The target was a mitochondrial pentatricopeptide repeat-containing protein, At1g62670, from Phtheirospermum japonicum, possibly just one domain of it. Its site was mostly helical, mixing hydrophobic and charged side chains.

Target sequence: MFKEGLCELDVVTYGIVIDGLCKAGNVAVAIELLRVMEKRRSCKPDTHIYSMVIDGLCKDRMIDSALKLFDEMSEKDIVPNVVTYSALICGLCNLSRWGEVKMLLEKMIDYKS

Starting antibody Fv: VH: EVHLQQSGPELVKPGASVKMSCKTSGYTSTKYSIHWMKQSHGKSLEWIGGIDVGKGETTYNQKFKVRATLTVGRSSSTAYMDLRSLTSEDSAVYYCVRVHLGITPSLTVWGAGTTVTVSS VL: DIVLTQSPGSLTVSLGQRATISCRASESLTEDDLNNLHWYQQKPGQSPKLLIYRERLLNFGIPARFNGSGSGTDFALTINPVEADDVATYFCQQDLNNIWTFGGGTKLEIK

Structure prediction before any mutation:
Amino acid sequence: MFKEGLCELDVVTYGIVIDGLCKAGNVAVAIELLRVMEKRRSCKPDTHIYSMVIDGLCKDRMIDSALKLFDEMSEKDIVPNVVTYSALICGLCNLSRWGEVKMLLEKMIDYKS
Amino acid sequence: EVHLQQSGPELVKPGASVKMSCKTSGYTSTKYSIHWMKQSHGKSLEWIGGIDVGKGETTYNQKFKVRATLTVGRSSSTAYMDLRSLTSEDSAVYYCVRVHLGITPSLTVWGAGTTVTVSS
Amino acid sequence: DIVLTQSPGSLTVSLGQRATISCRASESLTEDDLNNLHWYQQKPGQSPKLLIYRERLLNFGIPARFNGSGSGTDFALTINPVEADDVATYFCQQDLNNIWTFGGGTKLEIK
Repeated sequence: MFKEGLCELDVVTYGIVIDGLCKAGNVAVAIELLRVMEKRRSCKPDTHIYSMVIDGLCKDRMIDSALKLFDEMSEKDIVPNVVTYSALICGLCNLSRWGEVKMLLEKMIDYKS
Repeated sequence: EVHLQQSGPELVKPGASVKMSCKTSGYTSTKYSIHWMKQSHGKSLEWIGGIDVGKGETTYNQKFKVRATLTVGRSSSTAYMDLRSLTSEDSAVYYCVRVHLGITPSLTVWGAGTTVTVSS
Repeated sequence: DIVLTQSPGSLTVSLGQRATISCRASESLTEDDLNNLHWYQQKPGQSPKLLIYRERLLNFGIPARFNGSGSGTDFALTINPVEADDVATYFCQQDLNNIWTFGGGTKLEIK
């Protein structure tokens, strides 16, 4: 059921599970599920799913992993939104990584244009 | 997975020009730049220039600006470098590097290199 | 252009020991608290491999025995402990203002 059912699940169902995993502090399993979605092709992760995992990573203080995932979004033409940027900016501010905050703000301006 | 395929080796005479290619596969976004490096045998890397694929903007090392031209064919996902007025000092391996225009350089990809030999 | 001066030009160490490579820039590489200095490893016949970016951040898959430090004009790469797989040439690179320059390289050998 689980393995075969993953091919039949929609993006909303994956989102509910990933959100629950991130809120429970199990971001590692949420990332694994994200990778399963990417491999299936029929159920591609969207901006919402990436943003939830990024936010979970930021809250776990795994900022470098969150930034790498953010760059993966862009590479796959998945457009970040204000929730995505806010999570990263908040995490970077908490670590006083101001140069990277500036880089994100500049990308946010390019996103709007 | 992203791959760069560089054009094959070139054997040319002094004074000639060479046009090298660098094709990106496994990736459809235009949010990257292609940078070109020269490495003579046993020596360090020397940056020639870079081109933003999406915007078409170029930046050159002043040493090469007169002789090098960087272009892109966006529909073919191929970057080109035209190097003119070659001398024996231009014999080297030339690398292209795809740099994702993002926050981290962890998505940077290097080509295998194009060997150019300028025979006297 | 910003000149990067690496020292030493070559370095021979025993397995399990510490290797330190320095890179000095002709101008500060620090901008908005970012240290725009990167370290590459190149083995014979291969393309360069990014080890460390922005002075101290490990690239994906790079072991923690590689460590970067420094700021402003003075930077160092430390390998501790040195393993046999580390025989290579190491380059520092800067990209301030989207103009790239490389250090002259440091060849690491094992006794």

Numbering is sequential along each chain; binder residues are marked VH or VL, and unmarked ones are the target's. At the start, CDR-H3 lay against L67 to E75 and M103 to K107, while VL met the stretch from G99 to M103. All structures and outcomes here came from computation, and none was measured. Each mutant was built on and compared with the incumbent, the best design up to then.

VH H100→F was predicted to stabilize the complex. This CDR-H3 histidine had rested against D71, S74 and E75 and hydrogen-bonded to the D71 backbone. Phenylalanine gave up that bond but covered the same residues, suggesting that ring packing mattered more than polarity here. The mutant became the incumbent.

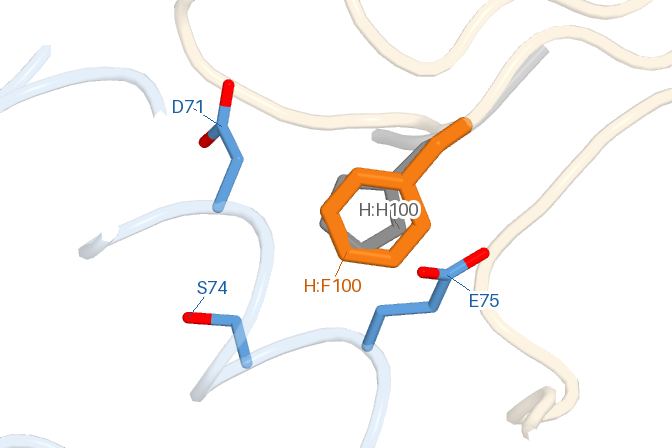
VH H100→F beside D71, S74 and E75, with the old side chain gray, the new one orange and target residues blue. Throughout, dashed lines are the polar contacts of just the one model drawn; only those that persist from model to model count as bonds in the text.

VH G102→A was predicted to destabilize the complex, so glycine stayed. It had only grazed D71, M103 and K107. Alanine pressed against D71, while VH L107 lost contact with E72, so the added methyl may have nudged CDR-H3 out of place.

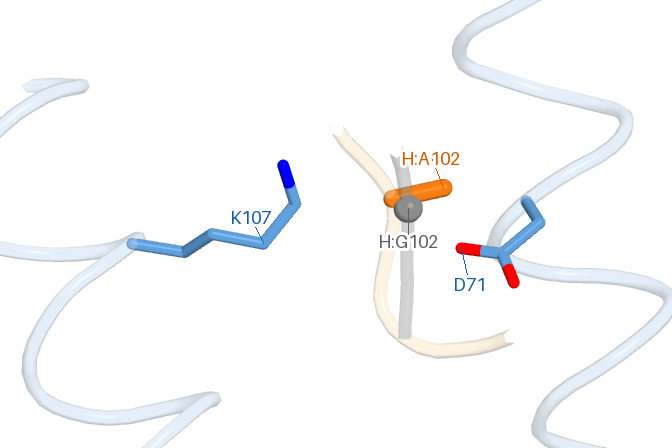
VH G102→A with D71 and K107.

Together, VH F100→L, VH T104→V and VH L107→Y were predicted to destabilize the complex greatly, and no reliable pose emerged. The threonine had touched L67 and hydrogen-bonded to D71 through both backbone and side chain. Valine has a similar shape but no hydroxyl, a plausible cost, though the other edits also altered side chains lying against D71 and E75.

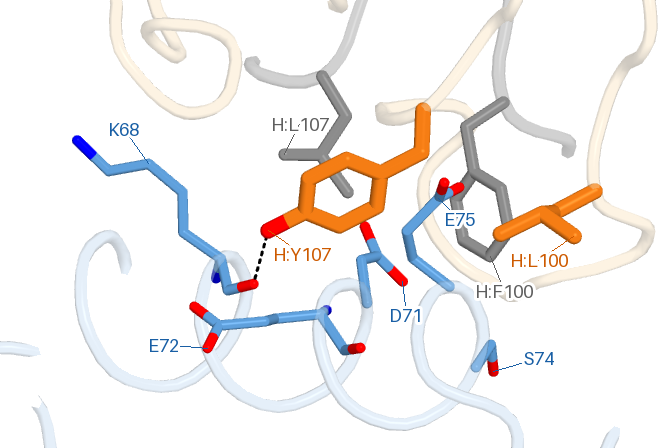
VH L107→Y and VH F100→L among K68, D71, E72, S74 and E75.

A large predicted destabilization followed VH F100→S, VL L34→T and VL Y53→Q. Their new contacts could not be placed with confidence. Serine removed the ring over D71, S74 and E75, and threonine shortened the CDR-L1 side chain against G99 and M103, while the framework tyrosine had made no lasting contact. Lost nonpolar packing was a likely cause.

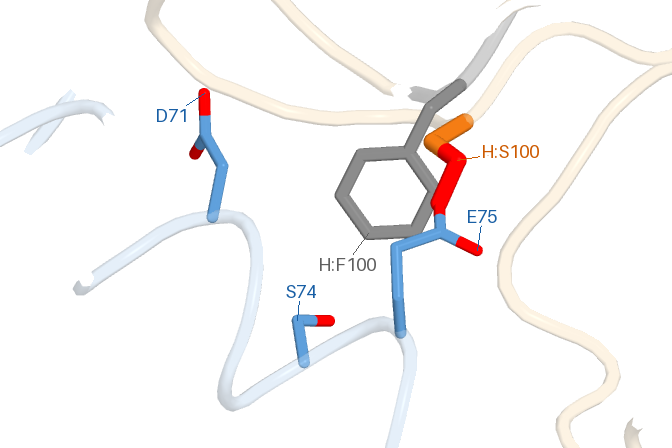
VH F100→S near D71, S74 and E75.

VH I103→K was predicted to destabilize the complex severely, leaving the pose uncertain. The CDR-H3 isoleucine had nestled among L67, F70, M103, L104 and K107, with its backbone hydrogen-bonded to D71. Lysine would presumably bury a charge in this largely hydrophobic pocket, beside the already positive K107.

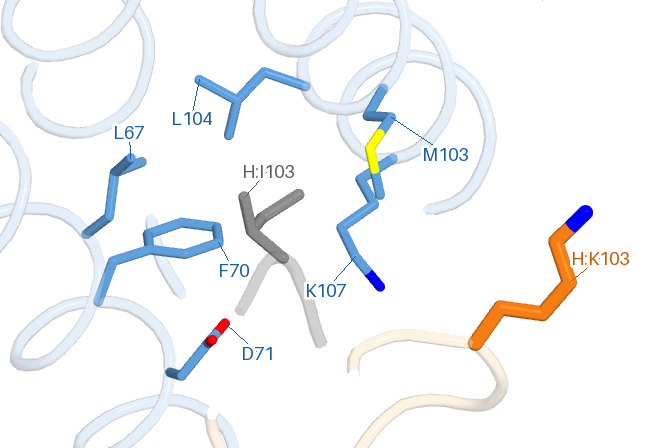
VH I103→K laid onto the incumbent's pose, among L67, F70, D71, M103, L104 and K107.

For VH L101→M, VH L107→V and VL Y53→F, the prediction was strong destabilization. Methionine preserved the backbone hydrogen bond to K107, and phenylalanine, like tyrosine, made no consistent contact. Valine reached only E75, where leucine had also covered D71 and E72. That was the clearest loss, although it was not tested alone, and a new hydrogen bond from VH Y27 to the E75 backbone did not compensate.

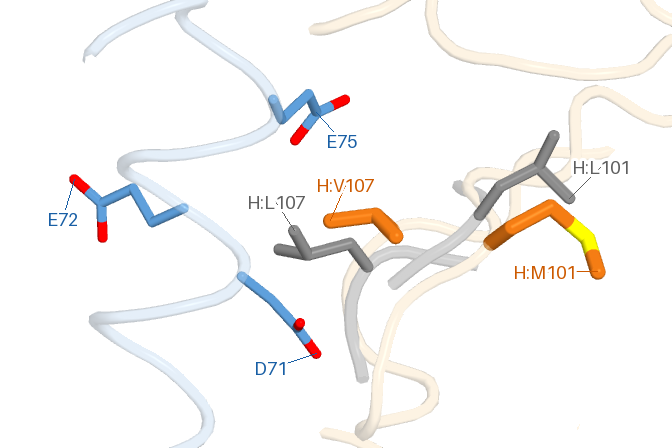
VH L107→V and VH L101→M with D71, E72 and E75.

The mutant carrying VH Y27→W, VH F100→W and VH L107→I was predicted to destabilize the complex sharply. The CDR-H1 tyrosine had leaned on K76, and the other two residues on the D71 to E75 surface. Bulkier rings or isoleucine's earlier branching might have fitted poorly, but there was no dependable pose to check.

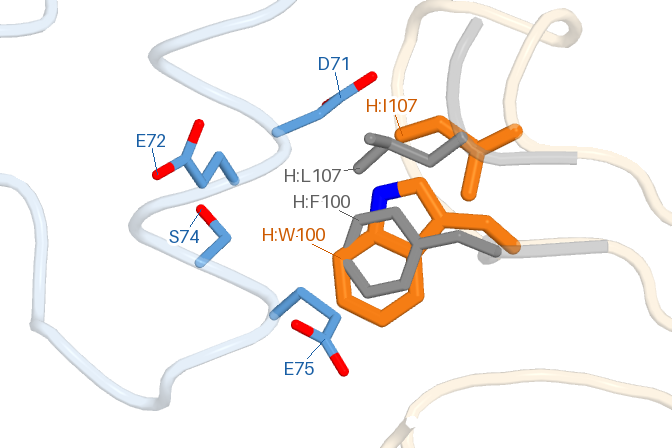
VH F100→W and VH L107→I beside D71, E72, S74 and E75.

Combining VH S29→K, VH I103→L and VH L107→P was predicted to be highly destabilizing, with no trustworthy pose. The serine had only skimmed E75 and D77. Leucine changed the shape offered to the hydrophobic pocket, and proline could have both bent CDR-H3 and lost the packing on D71, E72 and E75. These effects could not be separated.

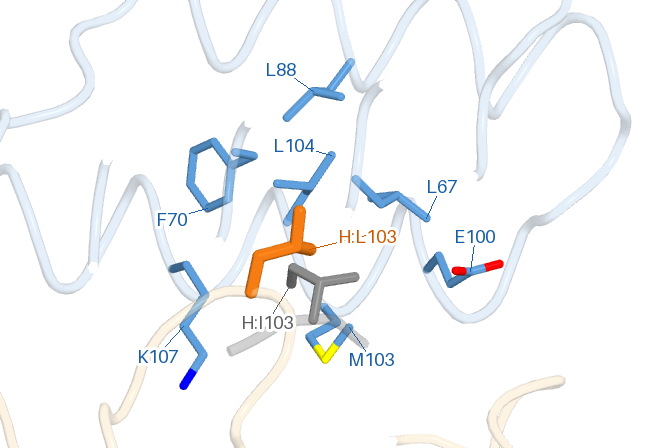
VH I103→L among L67, F70, L88, E100, M103, L104 and K107.

VH S106→T, VL D32→W and VL L34→M were predicted to stabilize the complex, and all three entered the incumbent. Threonine kept the contact with K68, and methionine those with G99 and M103. Tryptophan traded a salt bridge to K102 for packing against both W98 and K102. Its neighbour VL D33 gained contact with R97 and hydrogen bonds to the W98 and G99 backbone, while VL R54 left M103. A closer fit of CDR-L1 may explain the gain, though no edit was isolated.

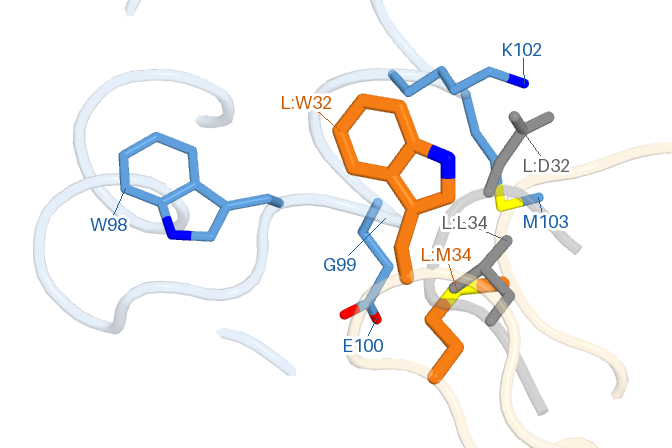
VL L34→M and VL D32→W with W98, G99, E100, K102 and M103.

With VH T104→S, VH L107→H and VL Y53→P, the complex was predicted to be greatly destabilized. Serine retained the backbone bond to D71 but lost the side-chain bond and the packing on L67, hinting that threonine's methyl helped position its hydroxyl. Histidine held none of leucine's contacts with D71, E72 and E75. Proline, replacing a tyrosine that had brushed D64, had no settled contact either.

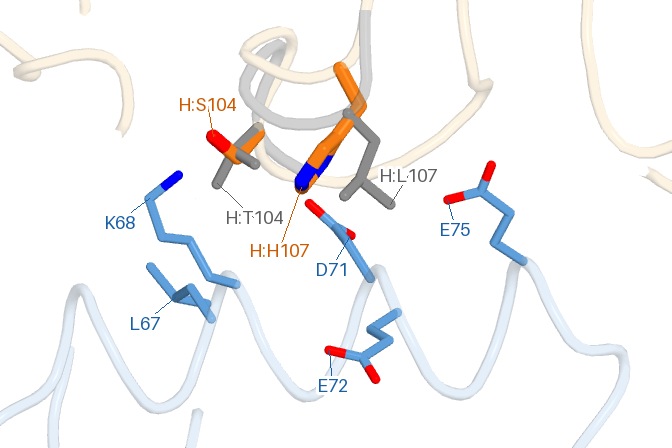
VH T104→S and VH L107→H near L67, K68, D71, E72 and E75.

VH T28→A, VL Y53→K and VL R54→I brought a steep predicted destabilization and no convincing pose. The threonine and tyrosine had been marginal to the interface, but the CDR-L2 arginine had formed a salt bridge with E100. Losing that charge pair was the most obvious suspect.

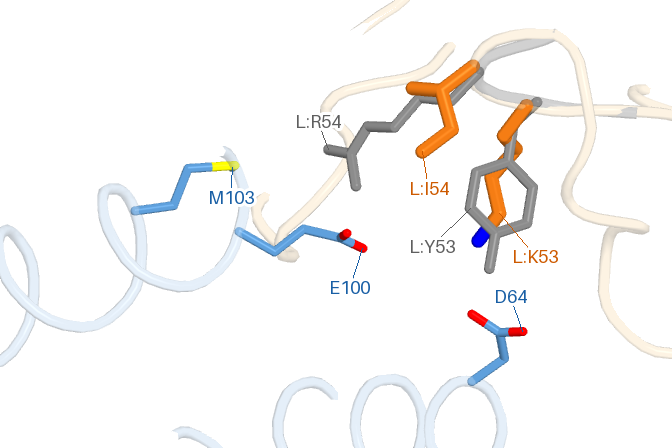
VL Y53→K and VL R54→I laid onto the incumbent's pose, with D64, E100 and M103.

VH R98→D was predicted to destabilize the complex heavily. At the base of CDR-H3, arginine had formed a salt bridge with E75, whereas aspartate found no lasting partner and was probably repelled by this acidic surface. VH Y27 also lost K76 and VH L107 lost E72, so the disturbance appeared to spread.

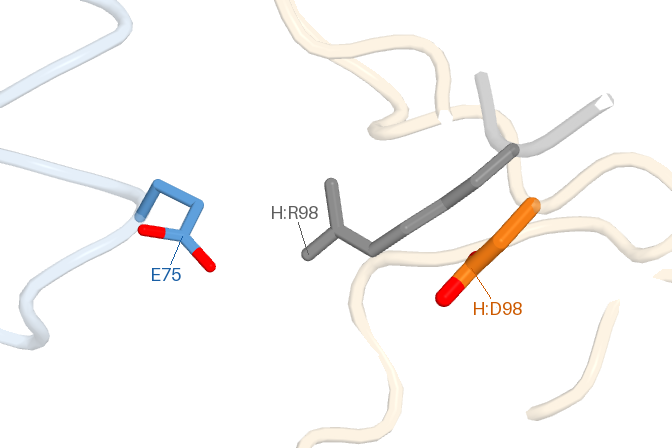
VH R98→D with E75.

The set of VH T28→S, VL L29→V and VL L57→I was predicted to stabilize the complex and became the incumbent. In CDR-L2, isoleucine settled against D64, where leucine had merely grazed D64 and R97. Serine dropped threonine's faint contacts with E75 and D77, and VL position 29 had no regular contact before or after. The new packing may have helped, but such modest changes did not fully explain the result.

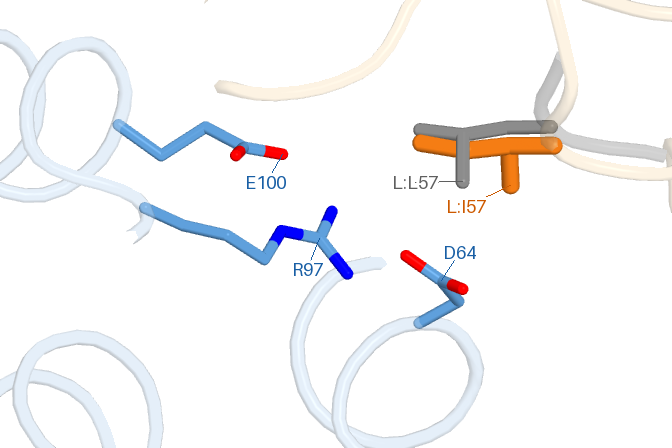
VL L57→I beside D64, R97 and E100.

VH G102→E, VH L107→K and VL I57→K were predicted to destabilize the complex by a wide margin. Glutamate hydrogen-bonded to S74 but put its negative charge beside D71. VH K107 touched only E75, and VL K57 paired with D64 while sitting near the positive R97. Elsewhere, salt bridges formed from VH K55 to D110 and VL E31 to K102, but VL W32 lost K102 and VL F60 lost K68. Repulsion and lost packing seemingly outweighed the new pairs.

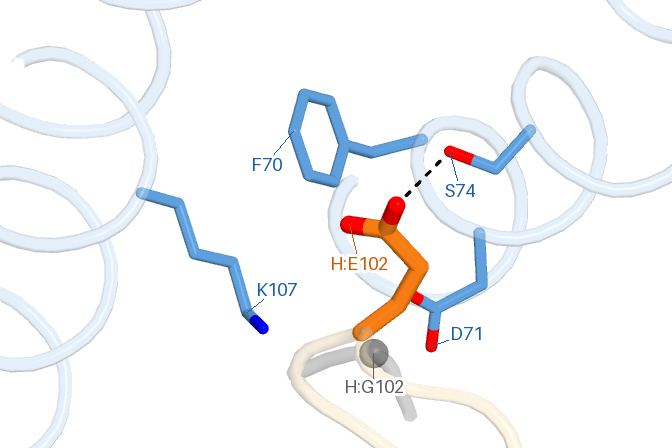
VH G102→E among F70, D71, S74 and K107.

The best design therefore carried VH T28→S, VH H100→F, VH S106→T, VL L29→V, VL D32→W, VL L34→M and VL L57→I. Its interface was modelled confidently, and its complex was predicted to be far more stable than the starting one.

Final sequence: VH: EVHLQQSGPELVKPGASVKMSCKTSGYSSTKYSIHWMKQSHGKSLEWIGGIDVGKGETTYNQKFKVRATLTVGRSSSTAYMDLRSLTSEDSAVYYCVRVFLGITPTLTVWGAGTTVTVSS VL: DIVLTQSPGSLTVSLGQRATISCRASESVTEWDMNNLHWYQQKPGQSPKLLIYRERILNFGIPARFNGSGSGTDFALTINPVEADDVATYFCQQDLNNIWTFGGGTKLEIK

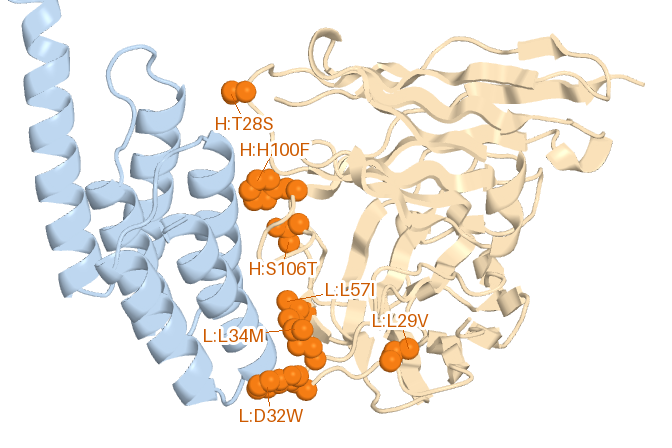
The whole final complex, with the target pale blue, the binder pale orange and side chains that differ from the start as orange spheres.

Against this target, the predictions favored a CDR-H3 with hydrophobic VH I103 in the pocket around F70, VH T104 hydrogen-bonded to D71 and positive VH R98 opposite E75. They preferred phenylalanine to histidine at VH 100 and glycine at VH 102. Every mutant replacing VH L107 fared much worse, though always alongside other edits. In VL, the favored combination placed aromatic VL W32 against W98 and K102, nonpolar VL M34 on G99 and M103, VL I57 on D64 and positive VL R54 by E100. The predictions argued against a charge in the hydrophobic pocket, acidic side chains facing D71 or E75, and added bulk at VH 102.